# Nanobody design against a DUF4258 protein

The target is a DUF4258 domain-containing protein from Ignavibacteria, possibly one domain of a longer chain. The site considered here spans strands, the end of a helix and nearby loops.

Target sequence: MSNFILSEHAKKVITERKIDVKWIDQACRKPDHVDNDKKSINLEHRLKIITDYDNRVLRVVCNVESDPITIVTAFFDRRMKGELK

Starting nanobody: QVQLVESGGGLVQAGDSLTLSCAASGRNIRRYAMGWFRQHPGKEREFVASIYRNIEEAYYADSVKGRFTISRDDVKNMVYLQMNSLKPEDTAVYYCAAAQRWSRDNSPENYDYWGQGTQVTVSS

In silico complex, binder last:
């Protein structure tokens, strides 16, 4: 759980979107919500409210069939802000 | 669609233990968050316990923490609630529920599928 691998795509988007890796770690270890990916059985979406960043919701897409888990992508999901408790 | 059927309820004495079972059919529960809820007479359904396959630990309502244990067997398509040290205030109809997404909030509104319920009565 605490160990994860960033895919090459995830490394790129984290830099481009200025996402702090500490937020990725928080979402992976202690998510507020977990959704199944609609298309891929191996993927799930871990959602975390980031209090350090105006309570924005970080959505982290994880491949959970690998060990350690692989972070496929991450982004702030504007539709979810204020929707999680 | 998933169908849920609870069993194992009954009349017991305070301090006794019971195990509730929830049999799922239609679809395998592997990708579902599973939960137990209960409804006291004249009250709204309240959260008891939930478990999702990729979460480090199960979640429990404060009133049952340490006494109840949720578990799941995805091979048998079963969910269980082990209830120890039962109290009269545990008297309720117990419902098994399934959701396509899990939330730490554990609100009944987050659950898509529900069983019919099984009565647990704890006499003093």
């Amino acid at each position: 759980m605490s160990n994860f691998i960033l895919s090459e795509h995830a490394k790129k988007v984290i830099t481009e979107r200025k996402i702090d890796v500490k937020w990725i770690d928080q979402a992976c270890r202690k998510p507020d919500h977990v959704d199944n990916d609609k298309k891929s059985i191996n993927l799930e979406h871990r959602l975390k409210i980031i209090t350090d960043y105006d309570n924005r919701v970080l959505r982290v897409v994880c491949n959970v069939e690998s060990d350690p888990i692989t972070i496929v992508t991450a982004f702030f999901d504007r539709r979810m802000k204020g929707e999680l408790k | 669609q998933v169908q849920l059927v609870e069993s194992g309820g009954g009349l017991v004495q305070a301090g006794d233990s019971l195990t509730l079972s929830c049999a799922a059919s239609g679809r395998n529960i592997r990708r579902y968050a599973m939960g137990w809820f209960r409804q006291h007479p004249g009250k709204e359904r309240e959260f008891v316990a939930s478990i999702y396959r990729n979460i480090e630990e199960a979640y429990y309502a404060d009133s049952v923490k340490g006494r109840f244990t949720i578990s799941r067997d995805d091979v048998k398509n079963m969910v269980y609630l082990q209830m120890n040290s039962l109290k009269p205030e545990d008297t309720a109809v117990y419902y098994c529920a399934a959701a396509q997404r899990w939330s730490r909030d554990n609100s009944p509104e987050n659950y898509d599928y529900w069983g019919q319920g099984t009565q647990v009565t704890v006499s003093s």

Every structure and outcome here is computed, and none rests on a binding measurement. Numbering is sequential along each chain and follows no antibody scheme. All mutations are in the binder.

## CDR3 and its neighbouring loops

The starting nanobody is the current lead, and it cannot be placed reliably on the target, so its contacts are unknown. Variant R104K, which keeps a positive charge in CDR3, is predicted to be affinity-preserving. Its placement is also uncertain, and it is not adopted.

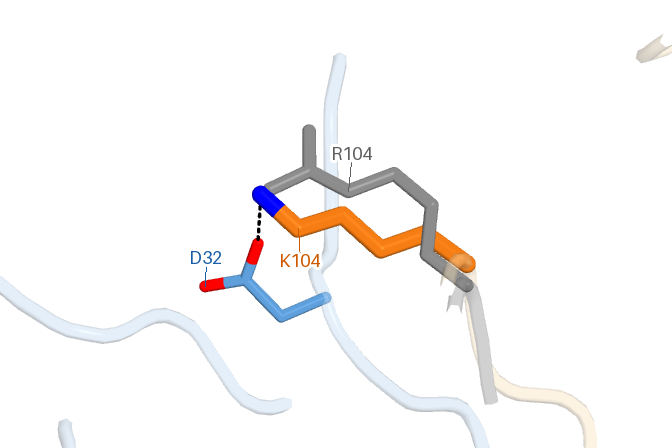
R104K near target Asp32, with the old side chain gray, the new one orange and target residues blue. Only one of the repeated predictions is pictured each time, with dashes for its possible hydrogen bonds; a bond that most other predictions lack is treated as absent in the text.

R31M removes a charge from CDR1, while N54Q and E56D lengthen and shorten CDR2 side chains. Predicted binding under these mutations is impaired. No dependable pose emerges to explain why.

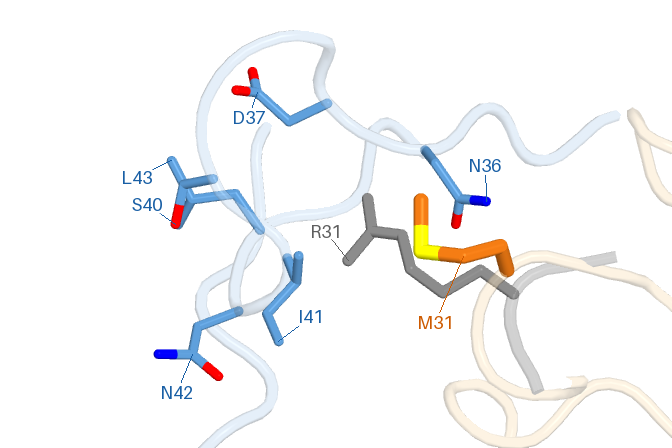
R31M near target Asn36, Ser40 and Ile41.

Q100F replaces a CDR3 amide with an aromatic ring. Relative to the current lead, it makes a roughly equivalent binder in the prediction and is not kept. Phe100 rests against target Asn36 and hydrogen-bonds to it through the binder backbone, a bond that needs no ring.

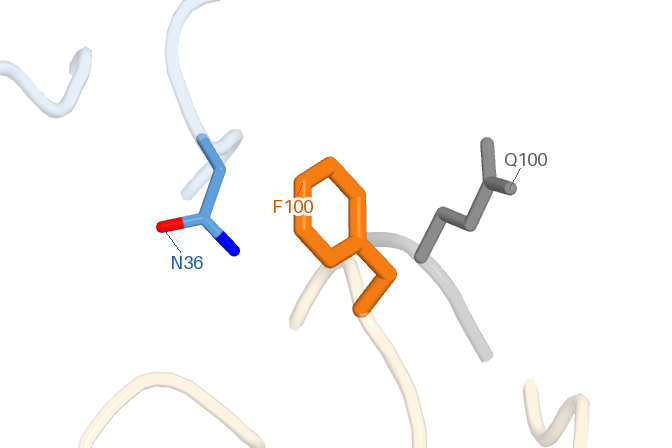
Q100F beside target Asn36.

Variant D105N, which neutralizes a CDR3 acid, is modelled as affinity-preserving, and the lead stays. Asn105 only grazes target Lys85, probably too lightly to matter.

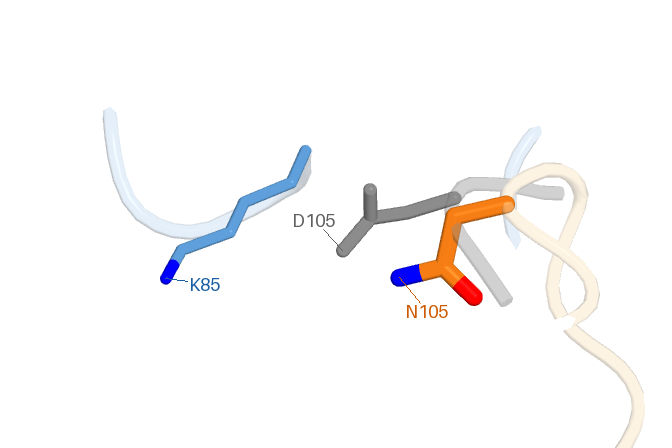
D105N beside target Lys85.

Y52N and I55S make CDR2 smaller and more polar, and R101F trades a CDR3 charge for a ring. Computed binding is impaired. With the pose unresolved, the loss cannot be traced to a contact.

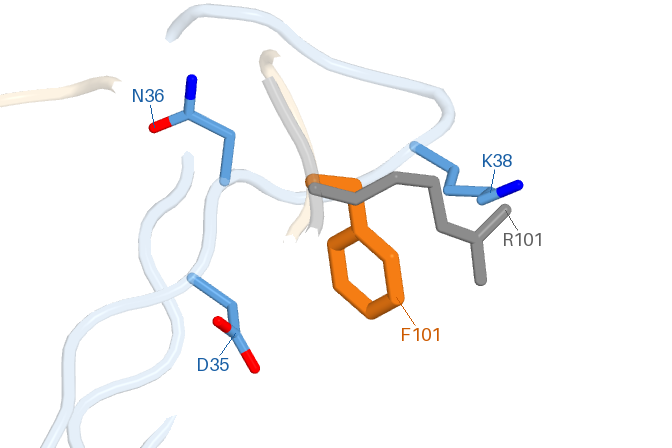
R101F near target Asp35, Asn36 and Lys38, with the old binder overlaid on the new pose.

R104Y puts an uncharged aromatic in place of arginine. It is expected to make a poorer binder than the current lead, and it gives no trustworthy placement.

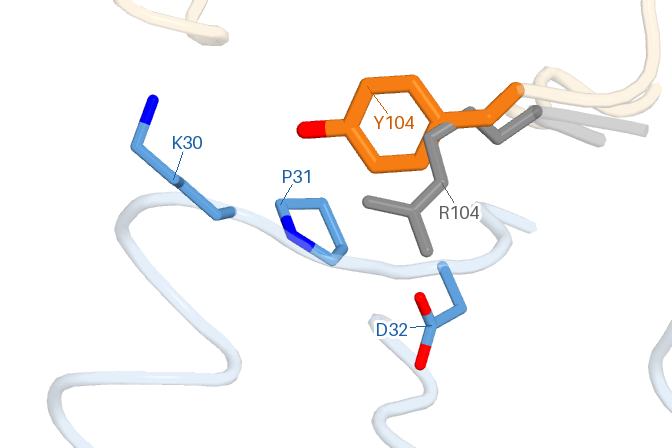
R104Y near target Lys30, Pro31 and Asp32.

Variant R104T, with a short polar side chain at the same position, is predicted to be affinity-lowering. Its contacts are unknown too. Since lysine is tolerated while tyrosine and threonine are not, positive charge seems useful here.

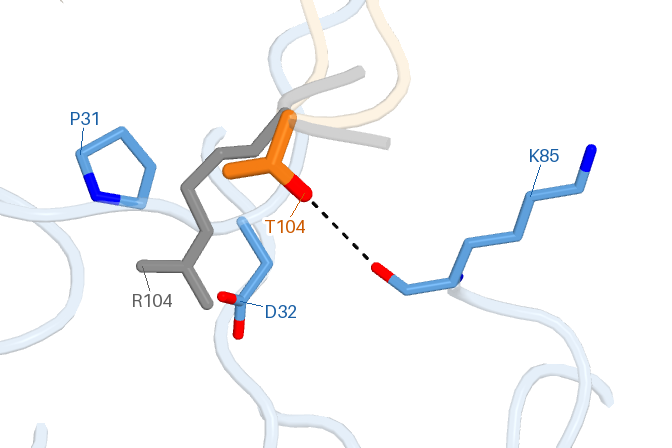
R104T near target Pro31, Asp32 and Lys85.

N54K adds a charge to CDR2, while W102I and S103N remove a ring and add an amide in CDR3. Modelled binding is impaired. The pose remains unsettled, and no single mutation can be blamed.

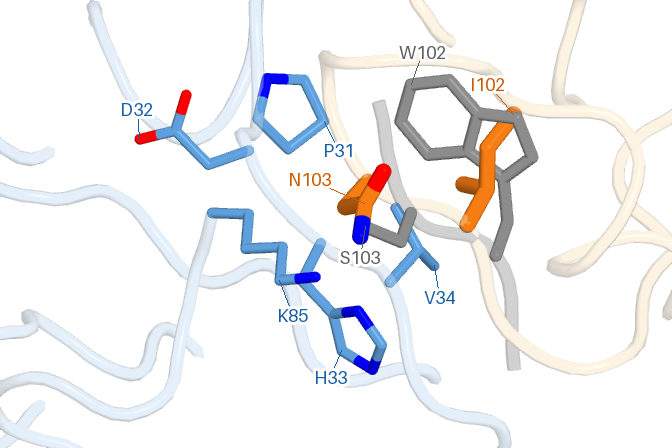
W102I and S103N near target Pro31 through Val34.

Y52T and R53Y shift a CDR2 tyrosine along by one position, and S103E adds an acid to CDR3. Together they make a poorer predicted binder than the current lead. There are no reliable contacts to account for it.

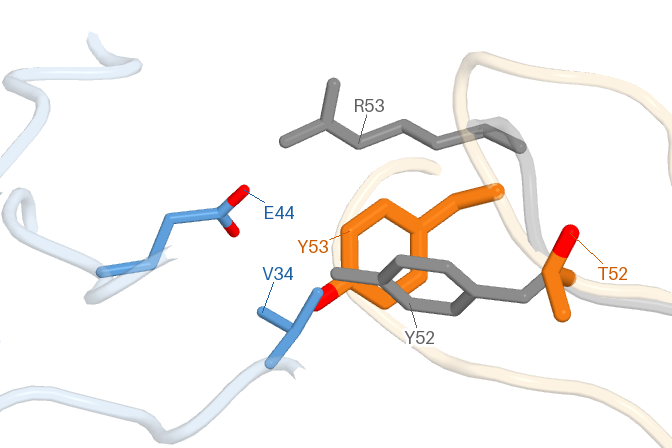
R53Y and Y52T near target Val34 and Glu44, with the old binder overlaid on the new pose.

## The target strand around Val34

R101N, W102F and S103R change three consecutive CDR3 residues of the starting design, moving an arginine two places along. The variant is predicted to be affinity-enhancing and becomes the current lead.

The loop now has a defined position. Binder Asn101 lies against target Asp35 and hydrogen-bonds to the backbone of Asn36. Binder Phe102 covers target Asp32, His33 and Val34, pairing backbone to backbone with Val34. Binder Arg103 packs against and hydrogen-bonds to target His33, and forms a salt bridge with Asp35. Backbone pairing backed by complementary charge plausibly anchors the loop, though this variant cannot divide the credit.

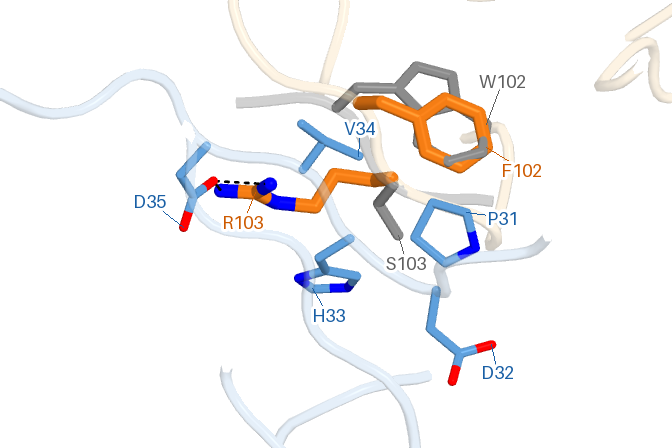
W102F and S103R along target Pro31 through Asp35.

Y52E, Y59H and Q100H alter three contact residues: Tyr52 touches target Val34, Tyr59 touches target Lys30, and the Gln100 backbone bonds to target Asn36. Predicted binding is severely impaired. The defined pose is lost. A carboxylate beside nonpolar Val34 may be costly, but the histidines could also contribute.

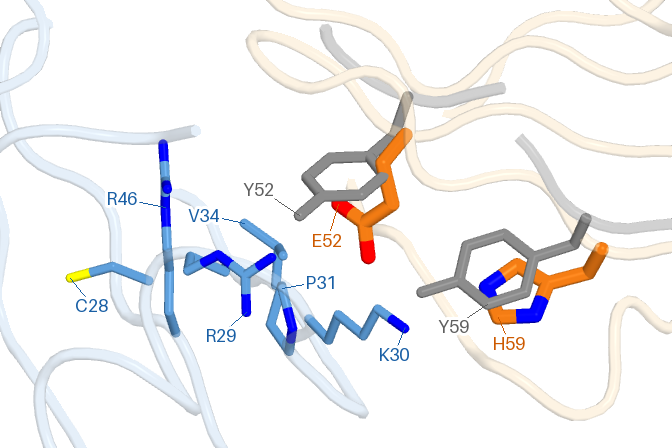
Y52E and Y59H near target Lys30, Pro31 and Val34.

F102W restores tryptophan where phenylalanine covers target Asp32, His33 and Val34. It makes a modelled binder about equal to the current lead, so Phe102 stays. Trp102 keeps the backbone bond and packs against target Pro31 and Val34, while binder Ile55 gains contact with target Arg46. Either ring appears to serve, suggesting that the earlier gain owes more to R101N, S103R or both.

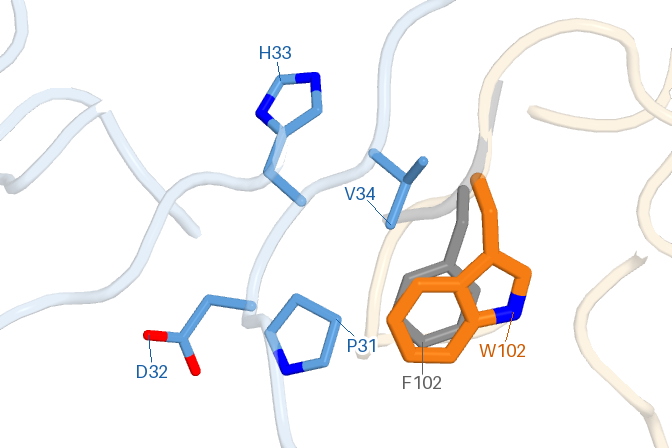
F102W beside target Pro31 through Val34.

F102A removes that ring, and D105E lengthens an acid that just brushes target Lys85. The variant is computed to be affinity-lowering. Ala102 still touches and bonds to target Val34 but loses Asp32 and His33, while Glu105 settles against target Lys85. The lost aromatic surface probably outweighs that added contact.

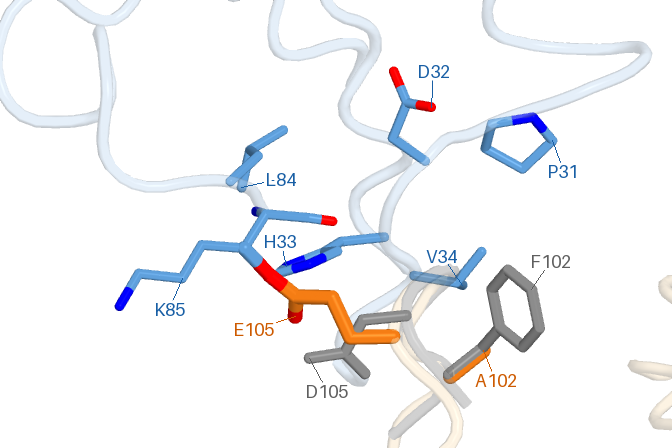
F102A and D105E with target Asp32, His33, Val34 and Lys85.

Y52N and Y59K replace the tyrosines resting on target Val34 and Lys30. Predicted binding is impaired. Asn52 hardly reaches target Pro31 and Lys59 has no lasting partner, although binder Arg31 and Ile55 pick up target Val64 and Arg46, respectively. Reduced packing on Val34 is one plausible cause.

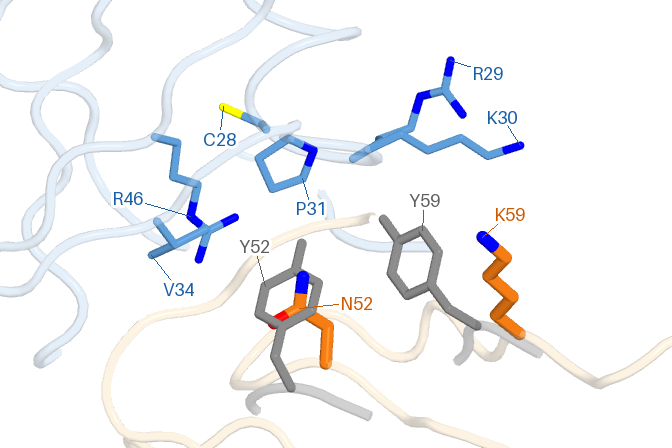
Y52N and Y59K near target Lys30, Pro31 and Val34.

R31H, Y52I and N54E come together. Arg31 packs against target Ile41 and bonds to its backbone, Tyr52 covers target Val34, and Asn54 grazes target Arg46. The result is an equivalent predicted binder, which is not adopted.

His31 and Glu54 make no steady contact, but Ile52 meets target Pro31 and Val34, so a nonpolar side chain may suffice there. Binder Glu56 gains a salt bridge to target Arg46, and the binder Ala58 backbone bonds to target Lys30. These gains may offset the lost contacts and a new close approach between binder Arg53 and the like-charged target Arg46.

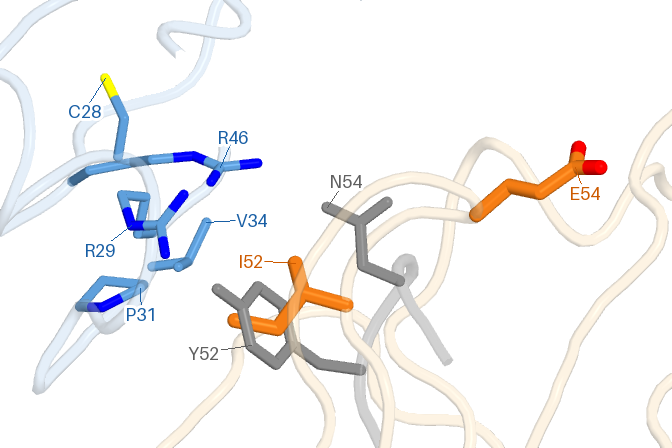
Y52I and N54E near target Pro31, Val34 and Arg46.

R103M replaces the arginine that engages target His33 and Asp35 with a long, uncharged side chain. The variant is predicted to be strongly affinity-lowering. The binder no longer docks reliably. Methionine offers reach but cannot reproduce the salt bridge or donate a hydrogen bond, so those polar links are likely central to the pose.

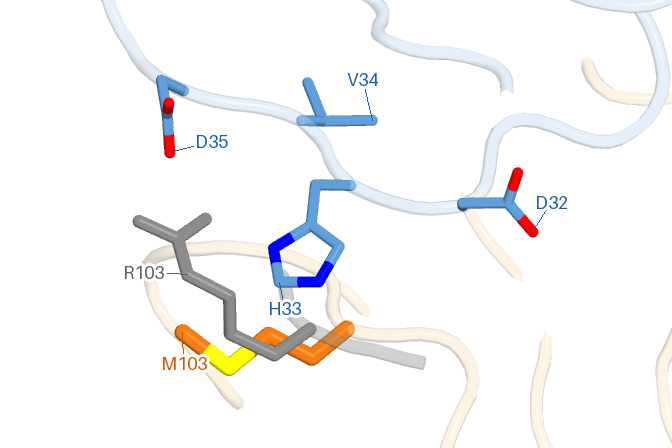
R103M near target His33 and Asp35.

## Around target Arg29, Lys30 and Asp32

E56D shortens a CDR2 acid that has no stable contact, and Y59L replaces the tyrosine on target Lys30. Modelled binding is improved, and both mutations enter the current lead.

Asp56 forms a salt bridge and a backbone-to-backbone hydrogen bond with target Arg29, and packs against Arg29 and Lys30. Leu59 has no persistent contact. Elsewhere, the binder Asn54 backbone bonds to target Arg46, and binder Phe102 and Arg104 gain packing on target Pro31 and Lys30, respectively. The shorter acid may fit the basic helix end better, though neither mutation is tested alone.

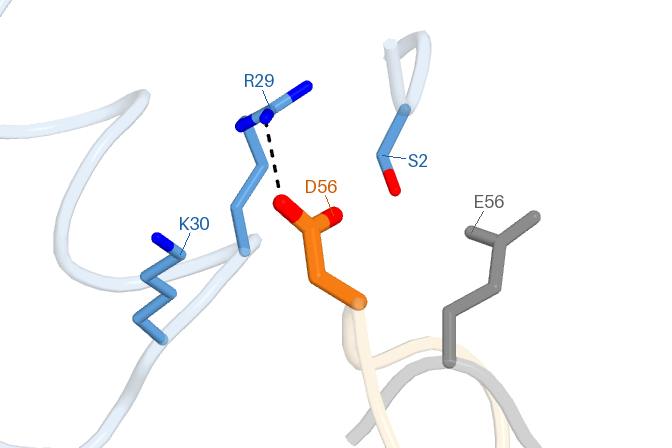
E56D beside target Ser2, Arg29 and Lys30.

R104D reverses a CDR3 charge. Arg104 lies against target Lys30 and Asp32 and bonds to the backbones of Pro31 and Asp32, but also sits near the like-charged target Lys48. Relative to the current lead, the mutation makes a far poorer predicted binder. Asp104 keeps only the packing and backbone bond with target Asp32, putting two acids side by side. Repulsion and lost reach are likely causes, consistent with the earlier preference for arginine or lysine.

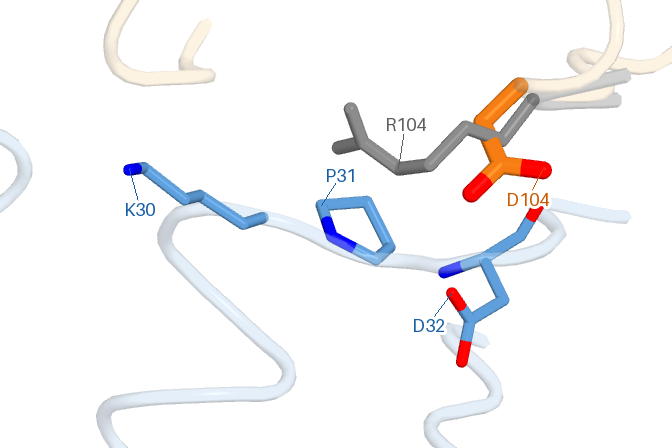
R104D beside target Lys30, Pro31 and Asp32.

## CDR2 near target Arg46

N54M puts a flexible, nonpolar side chain on a residue whose only contact is a backbone hydrogen bond to target Arg46. The variant is predicted to be affinity-enhancing and becomes the current lead. Met54 keeps that bond and reaches target Val64, Asp67 and Ile69. Covering this partly hydrophobic patch probably outweighs the loss of a salt bridge between binder Arg31 and target Glu65.

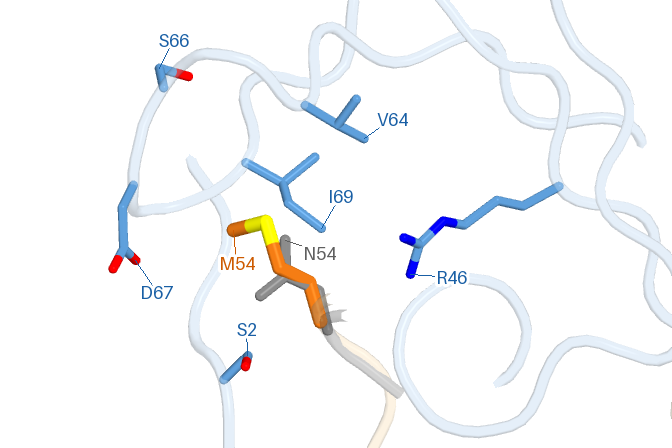
N54M with target Arg46, Val64, Asp67 and Ile69.

## The whole interface

The best design carries N54M, E56D, Y59L, R101N, W102F and S103R. It is predicted to bind far better than the start, with a confidently modelled interface.

Final sequence: QVQLVESGGGLVQAGDSLTLSCAASGRNIRRYAMGWFRQHPGKEREFVASIYRMIDEALYADSVKGRFTISRDDVKNMVYLQMNSLKPEDTAVYYCAAAQNFRRDNSPENYDYWGQGTQVTVSS

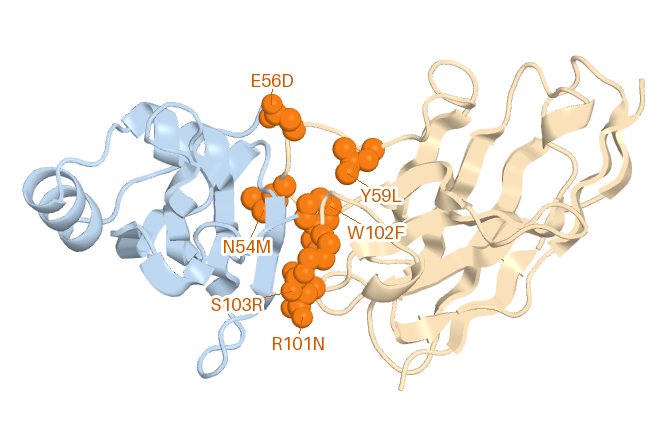
The final complex, with the target pale blue, the binder pale orange and side chains that differ from the start as orange spheres.

The predictions favor a CDR3 that pairs its backbone with the target strand from Asp32 to Asn36. On the binder, they support an aromatic at 102 over target Val34, arginine at 103 for target His33 and Asp35, and a long, positive side chain at 104 beside target Asp32. Binder Asn101 adds a hydrogen bond, though its separate value is untested.

In CDR2 they favor methionine at 54 for target Val64 and Ile69. Combined mutations also point to aspartate at 56 for target Arg29, and tyrosine or isoleucine at 52 for target Val34. Binder Arg53 forms salt bridges with target Glu44 and Glu65, and binder Arg30 in CDR1 also pairs with Glu65, although no variant isolates these links.

The clearest predicted liabilities are replacing binder Arg103 with a nonpolar residue and neutralizing or reversing the charge at 104. Losing the ring at 102, or placing a small polar or acidic residue at 52, also looks unfavorable, though these changes appear only alongside other mutations.